Biochemist: The target is a Streptosporangiales protein with a TetR family transcriptional regulator C-terminal domain: MPVAEVAELAARLVHAELREDRRRTLARYELALEATRRPELRALYDARGRHFRRTAVALLAAAGSNDPERHGDRLVAFAEGLMFYALAGAGAEPGLDDLRTAVRDFLNGVLR

The starting nanobody is: EVQLVESGGGLVQAGGSLRLSCVASGITSGLEFVAWYRQPPGNERDWVATILGEVTVYADSVKGRFTVSRDNAKNTLYLQMNSLEPEDTATYYCWDHDEKIWGQGTLVTVSS

A model of the two together, with the target as the first chain:
């Protein structure tokens, strides 16, 4: 699958996540922080994390990665960083074209 | 045991239409991340289209002519092919990115 089309899929998924109710997405980050302190919440947060990771690993495999597990983890970290920066940090919310560029730059960096 | 079975291939004249089906059995992922590929005679397998969640992407060569759809109740992925050209002649395969399996393929021949 061409890298540009993998980037399109990933960018659209991140953009859709940003367009969900801001309160719901921020609640997910609050749950993440609570799970570090309250072990009974760990399983709820980890279940969603596994879904994101599985999808990211499959995307990197589709792009022809030689290490989809490791590159998939990095893609999740990268995407979560973009979303957190936009929703809770100092960044403006990125548009879809900004996300396409960011994910393409990421993929070009890990796929050599 | 997970299986993908393609059907609907055949001989069609240029300008014609065909609808391919890919029926999944034993699948637990719900056809979340699935694709169509094709292998022209004597050539490598080329990417055609992918559906991930609600997002669909297409190869440039098929945009506007081919449409991917999914019926989760029937565990079936479809490829509607319109305005067929002789260059579309190939064996068409479905691929499940989560299960990492191919179907057996269905032959499409487009005559001038």
């Amino acid at each position: 699958m061409p890298v540009a089309e993998v980037a399109e899929l990933a960018a659209r998924l991140v953009h859709a996540e940003l367009r969900e109710d801001r309160r719901r997405t921020l609640a997910r980050y609050e749950l993440a922080l609570e799970a570090t302190r309250r072990p009974e919440l760990r399983a709820l947060y980890d279940a969603r994390g596994r879904h994101f990771r599985r999808t990211a690993v499959a995307l990197l495999a589709a792009a022809g990665s030689n290490d989809p597990e490791r590159h998939g983890d990095r893609l999740v970290a990268f995407a979560e960083g973009l979303m957190f920066y936009a929703l809770a940090g100092a960044g403006a919310e990125p548009g879809l074209d900004d996300l396409r560029t960011a994910v393409r730059d990421f993929l070009n960096g890990v796929l050599r | 045991e997970v299986q993908l079975v393609e059907s609907g291939g055949g001989l069609v004249q240029a300008g014609g239409s065909l609808r391919l089906s890919c029926v999944a059995s034993g699948i637990t992922s719900g056809l979340e991340f699935v694709a169509w590929y094709r292998q022209p005679p004597g050539n490598e397998r080329d990417w055609v289209a992918t559906i991930l969640g609600e997002v669909t992407v297409y190869a440039d060569s098929v945009k506007g002519r081919f449409t991917v759809s999914r019926d989760n109740a029937k565990n079936t992925l479809y490829l509607q092919m319109n305005s067929l050209e002789p260059e579309d002649t190939a064996t068409y395969y479905c691929w499940d990115h989560d299960e990492k399996i191919w179907g057996q393929g269905t032959l499409v021949t487009v005559s001038s």

How does it sit?

Structural biologist: It lies against target helices. Numbering sequentially, without an antibody scheme, its CDR2 residues Leu52, Val55 and Val57 cover a patch around target Leu9, Leu13 and Leu59. Binder Phe33 in CDR1 meets target Ala58 and Leu59, binder His97 in CDR3 meets target Ala62, and binder Trp47 and Thr50 touch the target's N-terminal end. Every structure here, and every gain, loss or tie, is a computed estimate rather than a measurement.

Biochemist: Call the best binder so far the reference. Would swapping its glutamate 54 to glycine outcompete the start?

Structural biologist: Yes, it is predicted to, and it becomes the reference. Neither residue keeps a target contact, so contacts don't explain the gain. Glycine may help CDR2 turn.

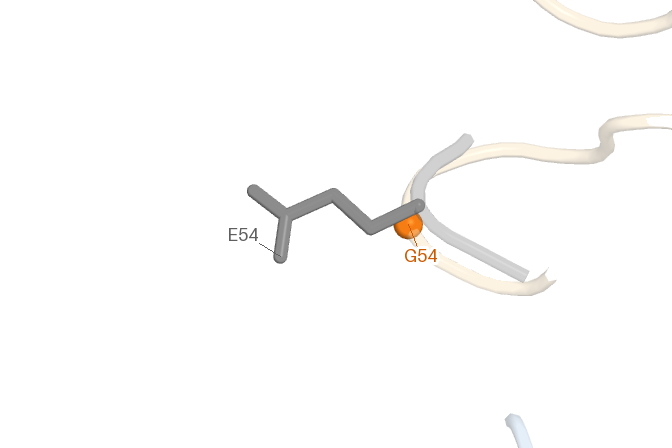
Glutamate 54 (gray) to glycine (orange), with no target residue (blue in other close-ups) near enough to draw. In every panel, a dashed line is a polar contact in that particular model; the discussion ignores those that don't recur across predictions.

Biochemist: Is it a worse binder after valine 57 to isoleucine and tyrosine 58 to isoleucine?

Structural biologist: Yes, predicted binding is worse. Binder position 57 keeps target Leu9 but trades Glu8 for Glu5, while binder position 58 loses a faint touch on that Glu5. Either swap could be responsible.

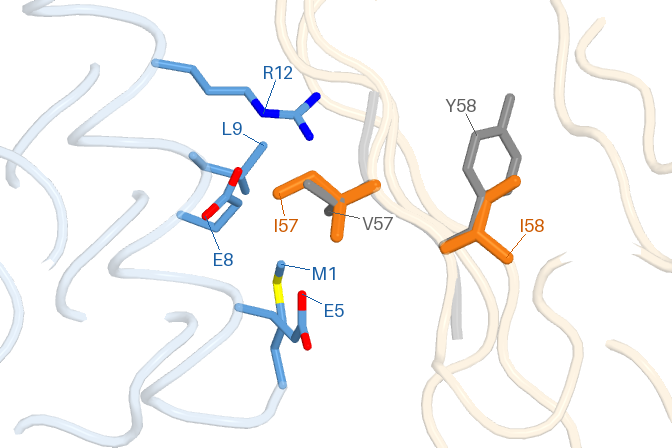
Valine 57 and tyrosine 58, each to isoleucine, beside target Glu5, Glu8 and Leu9.

Biochemist: What's the effect of threonine 50 to methionine with valine 55 to phenylalanine?

Structural biologist: Negative, strongly so in the prediction. In the reference, binder Thr50 meets target Met1, and binder Val55 rests against target Leu9, Arg12 and Leu13. The variant cannot be placed reliably, perhaps because the larger side chains crowd the interface.

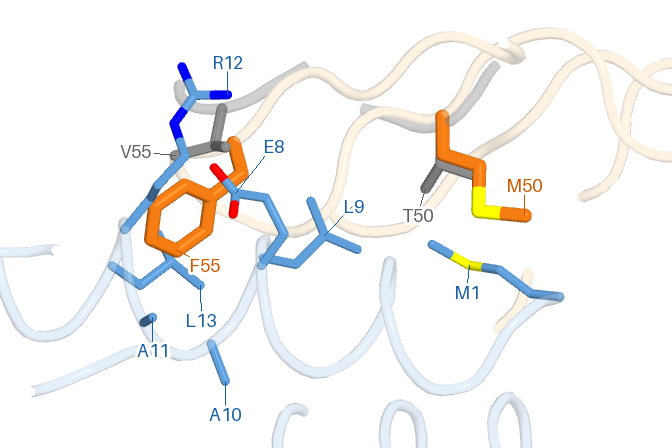
Threonine 50 to methionine and valine 55 to phenylalanine, overlaid on the reference pose near target Met1, Leu9, Arg12 and Leu13.

Biochemist: Would phenylalanine 33 to glutamine with tyrosine 58 to asparagine beat the reference?

Structural biologist: No, it is expected to lose heavily, and its position is uncertain. Binder Phe33 covers target Leu9, Ala58 and Leu59, a nonpolar patch that may suit an amide poorly. Binder Tyr58 only grazes target Glu5, but its loss could contribute.

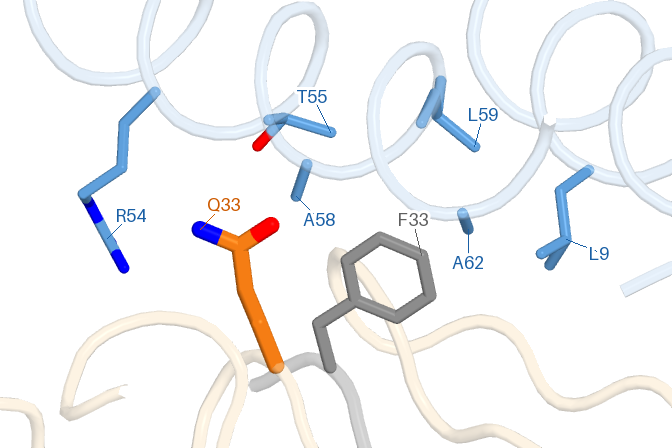
Phenylalanine 33 to glutamine, beside target Leu9, Ala58 and Leu59.

Biochemist: Does binding suffer with threonine 50 to valine, leucine 52 to isoleucine and aspartate 98 to glutamate?

Structural biologist: Yes, modelled binding is far worse, with no dependable arrangement. Binder Leu52 bridges target Leu9, Leu13, Thr55 and Leu59, where a differently branched side chain may fit badly. The other swaps, beside target Met1 and Arg54 respectively, could also matter.

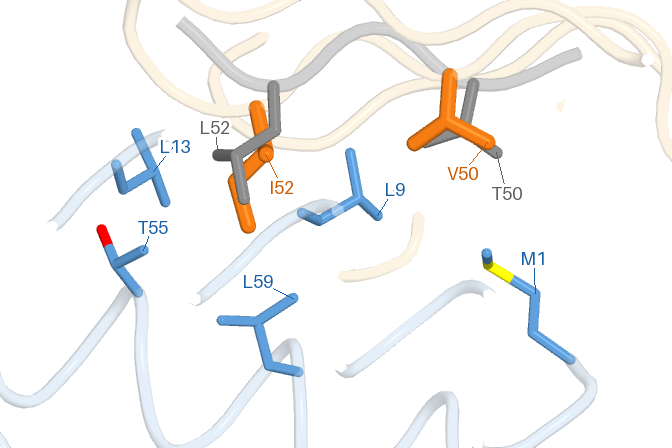
Threonine 50 to valine and leucine 52 to isoleucine, beside target Met1, Leu13 and Thr55.

Biochemist: What's the effect of histidine 97 to tyrosine with aspartate 98 to asparagine?

Structural biologist: Positive, as computed, and both swaps enter the reference. Binder position 97 still meets target Ala62, and 98 still brushes target Arg54 and Ala58. Elsewhere, binder Phe33 gains target Met1, and binder Tyr37 hydrogen-bonds to that methionine's backbone, suggesting better seating.

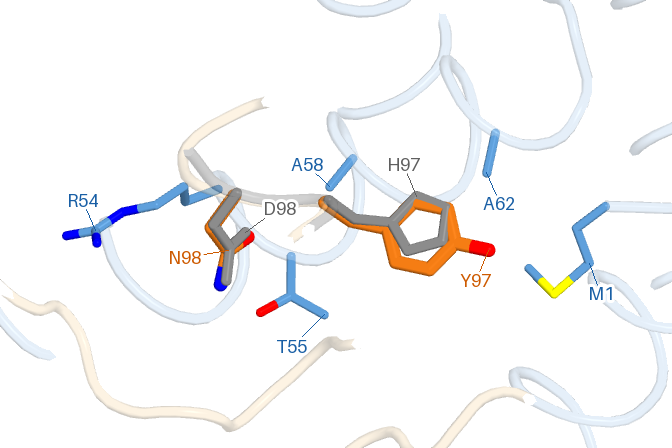
Histidine 97 to tyrosine and aspartate 98 to asparagine, beside target Arg54, Ala58 and Ala62.

Biochemist: Would glutamate 32 to asparagine, valine 57 to threonine and tyrosine 97 to methionine outcompete that reference?

Structural biologist: No, the variant is predicted to fall far behind. Binder positions 57 and 97 keep their partners, while 32 loses a light touch on target His51. Both new contacts with target Met1 disappear, and binder Asp60 nears target Glu5, where like charges may repel.

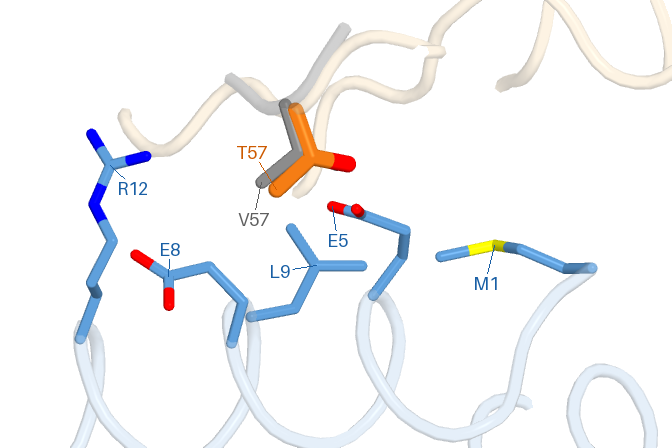
Valine 57 to threonine, beside target Glu5, Glu8 and Leu9.

Biochemist: Is the binder worse after glutamate 32 to threonine, leucine 52 to phenylalanine and tyrosine 58 to serine?

Structural biologist: Yes, it is expected to bind worse. Binder Phe52 adds target Leu9, and binder Ser58 still skims target Glu5. But binder positions 32 and 33 lose target His51 and Met1 respectively, and binder Asp60 approaches target Glu5. The ring may gain its contact by shifting the nanobody.

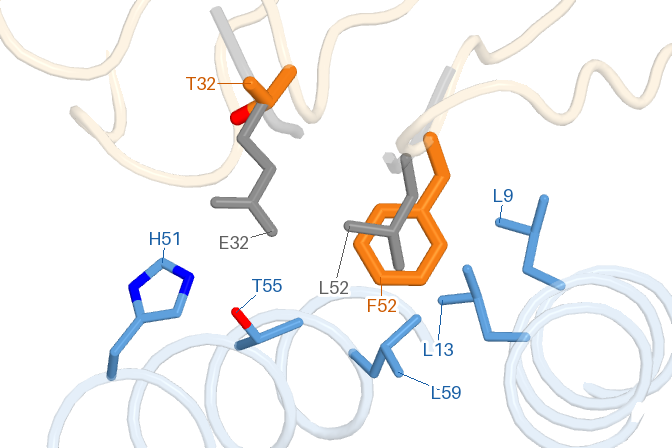
Leucine 52 to phenylalanine and glutamate 32 to threonine, beside target Leu9, Leu13 and His51.

Biochemist: What's the verdict on phenylalanine 33 to proline, glycine 53 to tyrosine and valine 55 to isoleucine?

Structural biologist: Positive in the prediction, making this the reference. Binder Tyr53 reaches target Leu13, where glycine has no lasting contact, and binder Ile55 keeps valine's partners with more hydrocarbon. Binder position 33 trades target Met1 and Ala58 for Thr55, keeping Leu59. Binder Tyr97 gains target Ala58 and Leu59 as binder Leu52 releases the latter. Fuller nonpolar coverage may explain the gain.

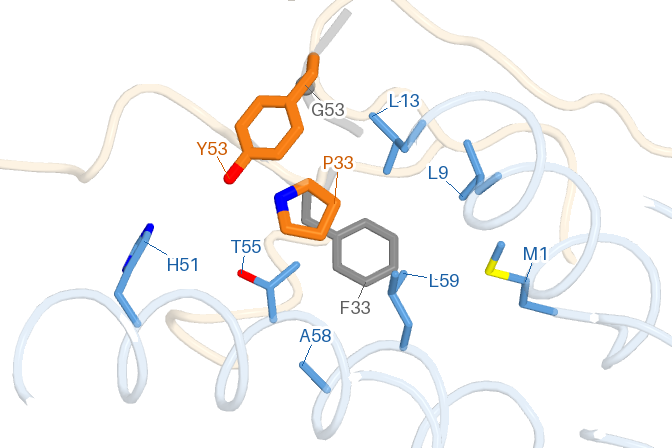
Phenylalanine 33 to proline and glycine 53 to tyrosine, beside target Leu13, Thr55 and Leu59.

Biochemist: Would proline 33 to alanine with glutamate 99 to aspartate win against it?

Structural biologist: No, it is modelled to lose by a wide margin. Binder Ala33 lacks proline's contacts with target Thr55 and Leu59, and binder Tyr97 leaves target Met1 and Ala62. Binder Leu52 and Tyr53 gain target Leu9 and His51 respectively, apparently without compensating. Binder position 99 has no stable contact either way, so alanine is the likelier cause.

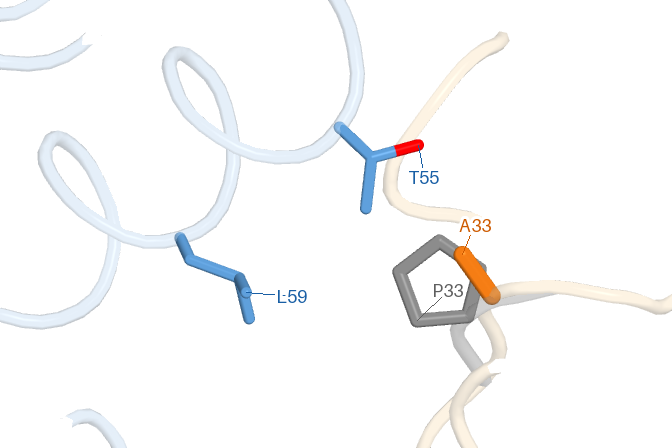
Proline 33 to alanine, beside target Thr55 and Leu59.

Biochemist: Is binding worse after leucine 52 to lysine?

Structural biologist: Yes, computed binding is much worse. Lysine still touches target Leu13 and Thr55, so the likely cost is burying a charge in largely nonpolar surroundings.

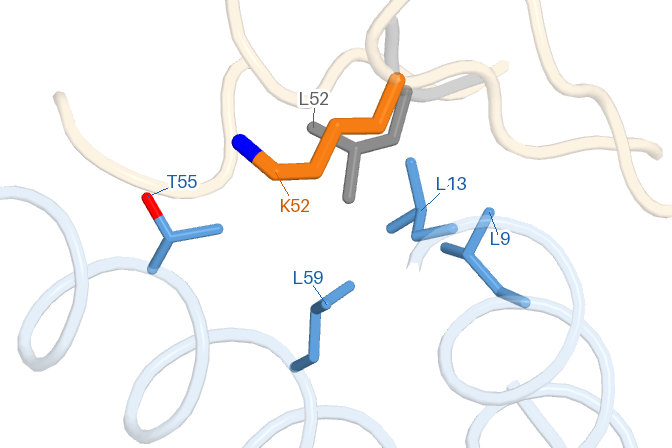
Leucine 52 to lysine, beside target Leu13 and Thr55.

Biochemist: What's the effect of threonine 50 to proline, leucine 52 to asparagine and isoleucine 55 to threonine?

Structural biologist: Sharply negative, by prediction, with no trustworthy placement. Two hydrophobic side chains facing target Leu13 turn polar, and proline may distort the binder strand beside target Met1.

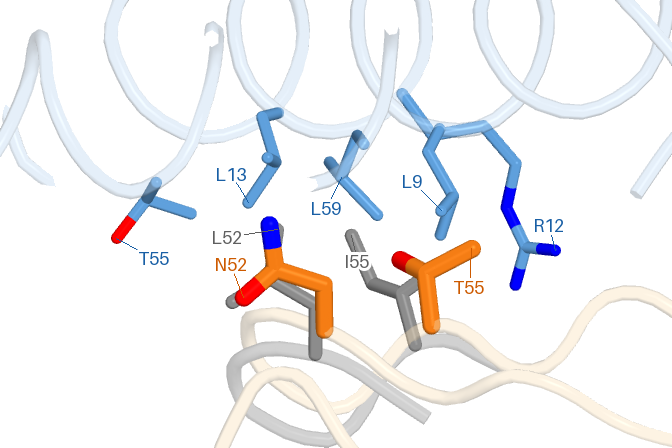
Leucine 52 to asparagine and isoleucine 55 to threonine, overlaid on the reference pose near target Leu9, Arg12 and Leu13.

Biochemist: Would proline 33 to tryptophan, threonine 50 to phenylalanine and threonine 56 to aspartate outcompete the reference?

Structural biologist: No, it is expected to lose badly, and its placement is unresolved. Two large rings may overfill the space by target Met1 and Leu59. Binder Thr56 has a backbone hydrogen bond with target Arg12, so an acidic side chain there need not form a salt bridge.

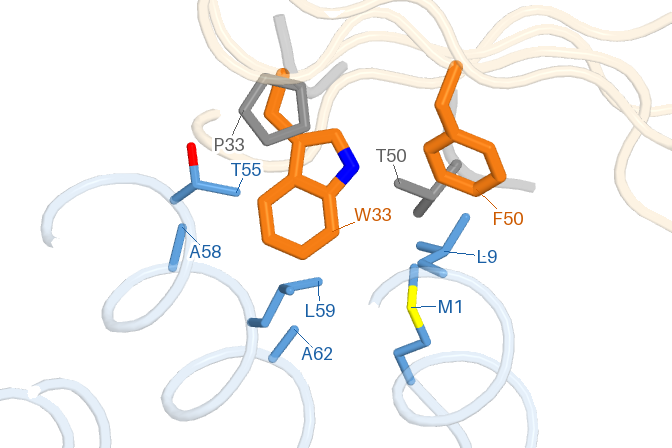
Proline 33 to tryptophan and threonine 50 to phenylalanine, beside target Met1, Thr55 and Leu59.

Biochemist: Is the binder worse with isoleucine 55 to threonine alone?

Structural biologist: Yes, predicted binding is far weaker. Threonine keeps target Leu9 and Arg12 but loses Leu13. It seems too short or too polar for this leucine patch.

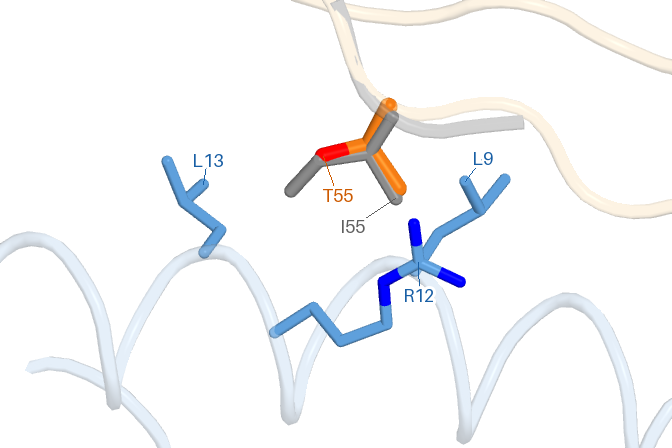
Isoleucine 55 to threonine, beside target Leu9, Arg12 and Leu13.

Biochemist: What does tyrosine 97 to histidine do?

Structural biologist: Negative, as modelled. Binder Tyr97 spans target Met1, Ala58, Leu59 and Ala62, whereas histidine only grazes the two alanines. The larger ring probably covers this surface better.

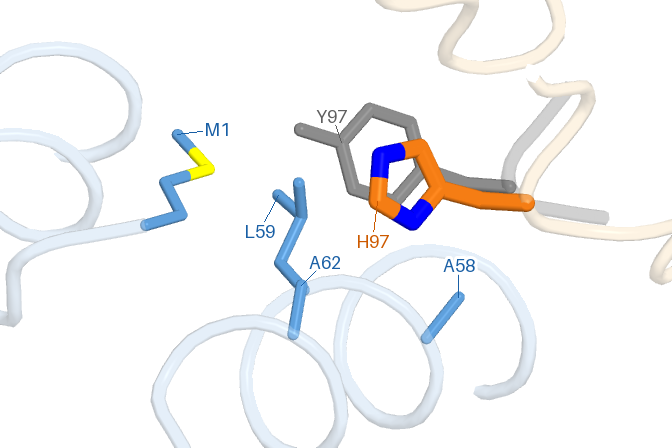
Tyrosine 97 to histidine, beside target Met1, Ala58, Leu59 and Ala62.

Biochemist: Would proline 33 to phenylalanine beat the reference?

Structural biologist: Plausibly not; they are predicted to be evenly matched, so proline stays. Phenylalanine covers target Met1, Ala58 and Leu59, while binder Tyr97 gives up the latter two. Binder Leu52 gains target Leu9 and Leu59, and binder Tyr53 hydrogen-bonds to target Thr55. The tie suggests the earlier three-swap gain comes from binder Tyr53, Ile55 or both.

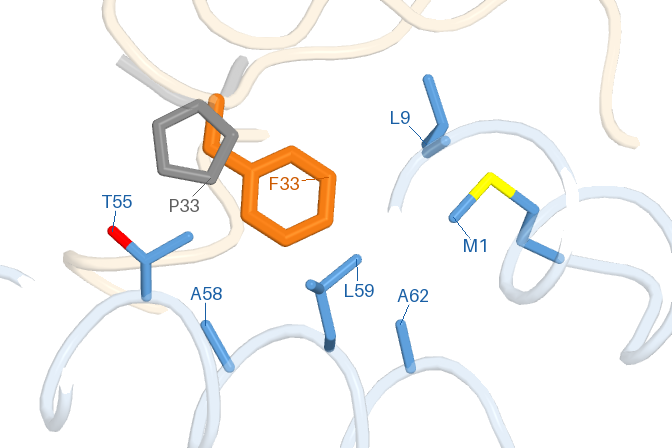
Proline 33 to phenylalanine, beside target Met1, Ala58 and Leu59.

Biochemist: Which design comes out best?

Structural biologist: The one carrying Pro33, Tyr53, Gly54, Ile55, Tyr97 and Asn98, with a confidently modelled interface and far better predicted binding than the start: EVQLVESGGGLVQAGGSLRLSCVASGITSGLEPVAWYRQPPGNERDWVATILYGITVYADSVKGRFTVSRDNAKNTLYLQMNSLEPEDTATYYCWDYNEKIWGQGTLVTVSS

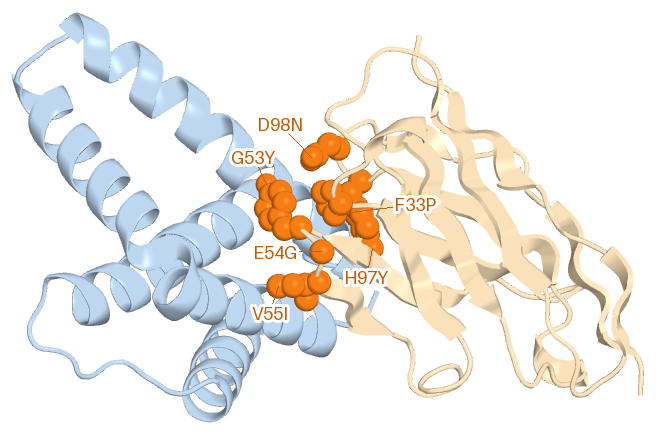
The final complex, with the target pale blue, the binder pale orange and side chains that differ from the start as orange spheres.

Biochemist: What does this target want from a binder?

Structural biologist: The predictions favor nonpolar cover over target Leu9, Leu13, Ala58, Leu59 and Ala62. On the binder, that means leucine at 52, isoleucine at 55, valine at 57, tyrosine at 97, and proline or phenylalanine at 33. Binder Gly54 helps without a contact, and Tyr53 may help too.

Around that core, binder Trp47 and Thr50 hold target Met1, binder Thr56 keeps its backbone hydrogen bond with target Arg12, and binder Asn98 rests on target Arg54 and hydrogen-bonds to target Thr55.

The predictions disfavor lysine at binder position 52, threonine at 55 and histidine at 97. Replacing binder Thr50, or putting alanine, glutamine or tryptophan at 33, also looks risky, though those swaps appear only in combination with others.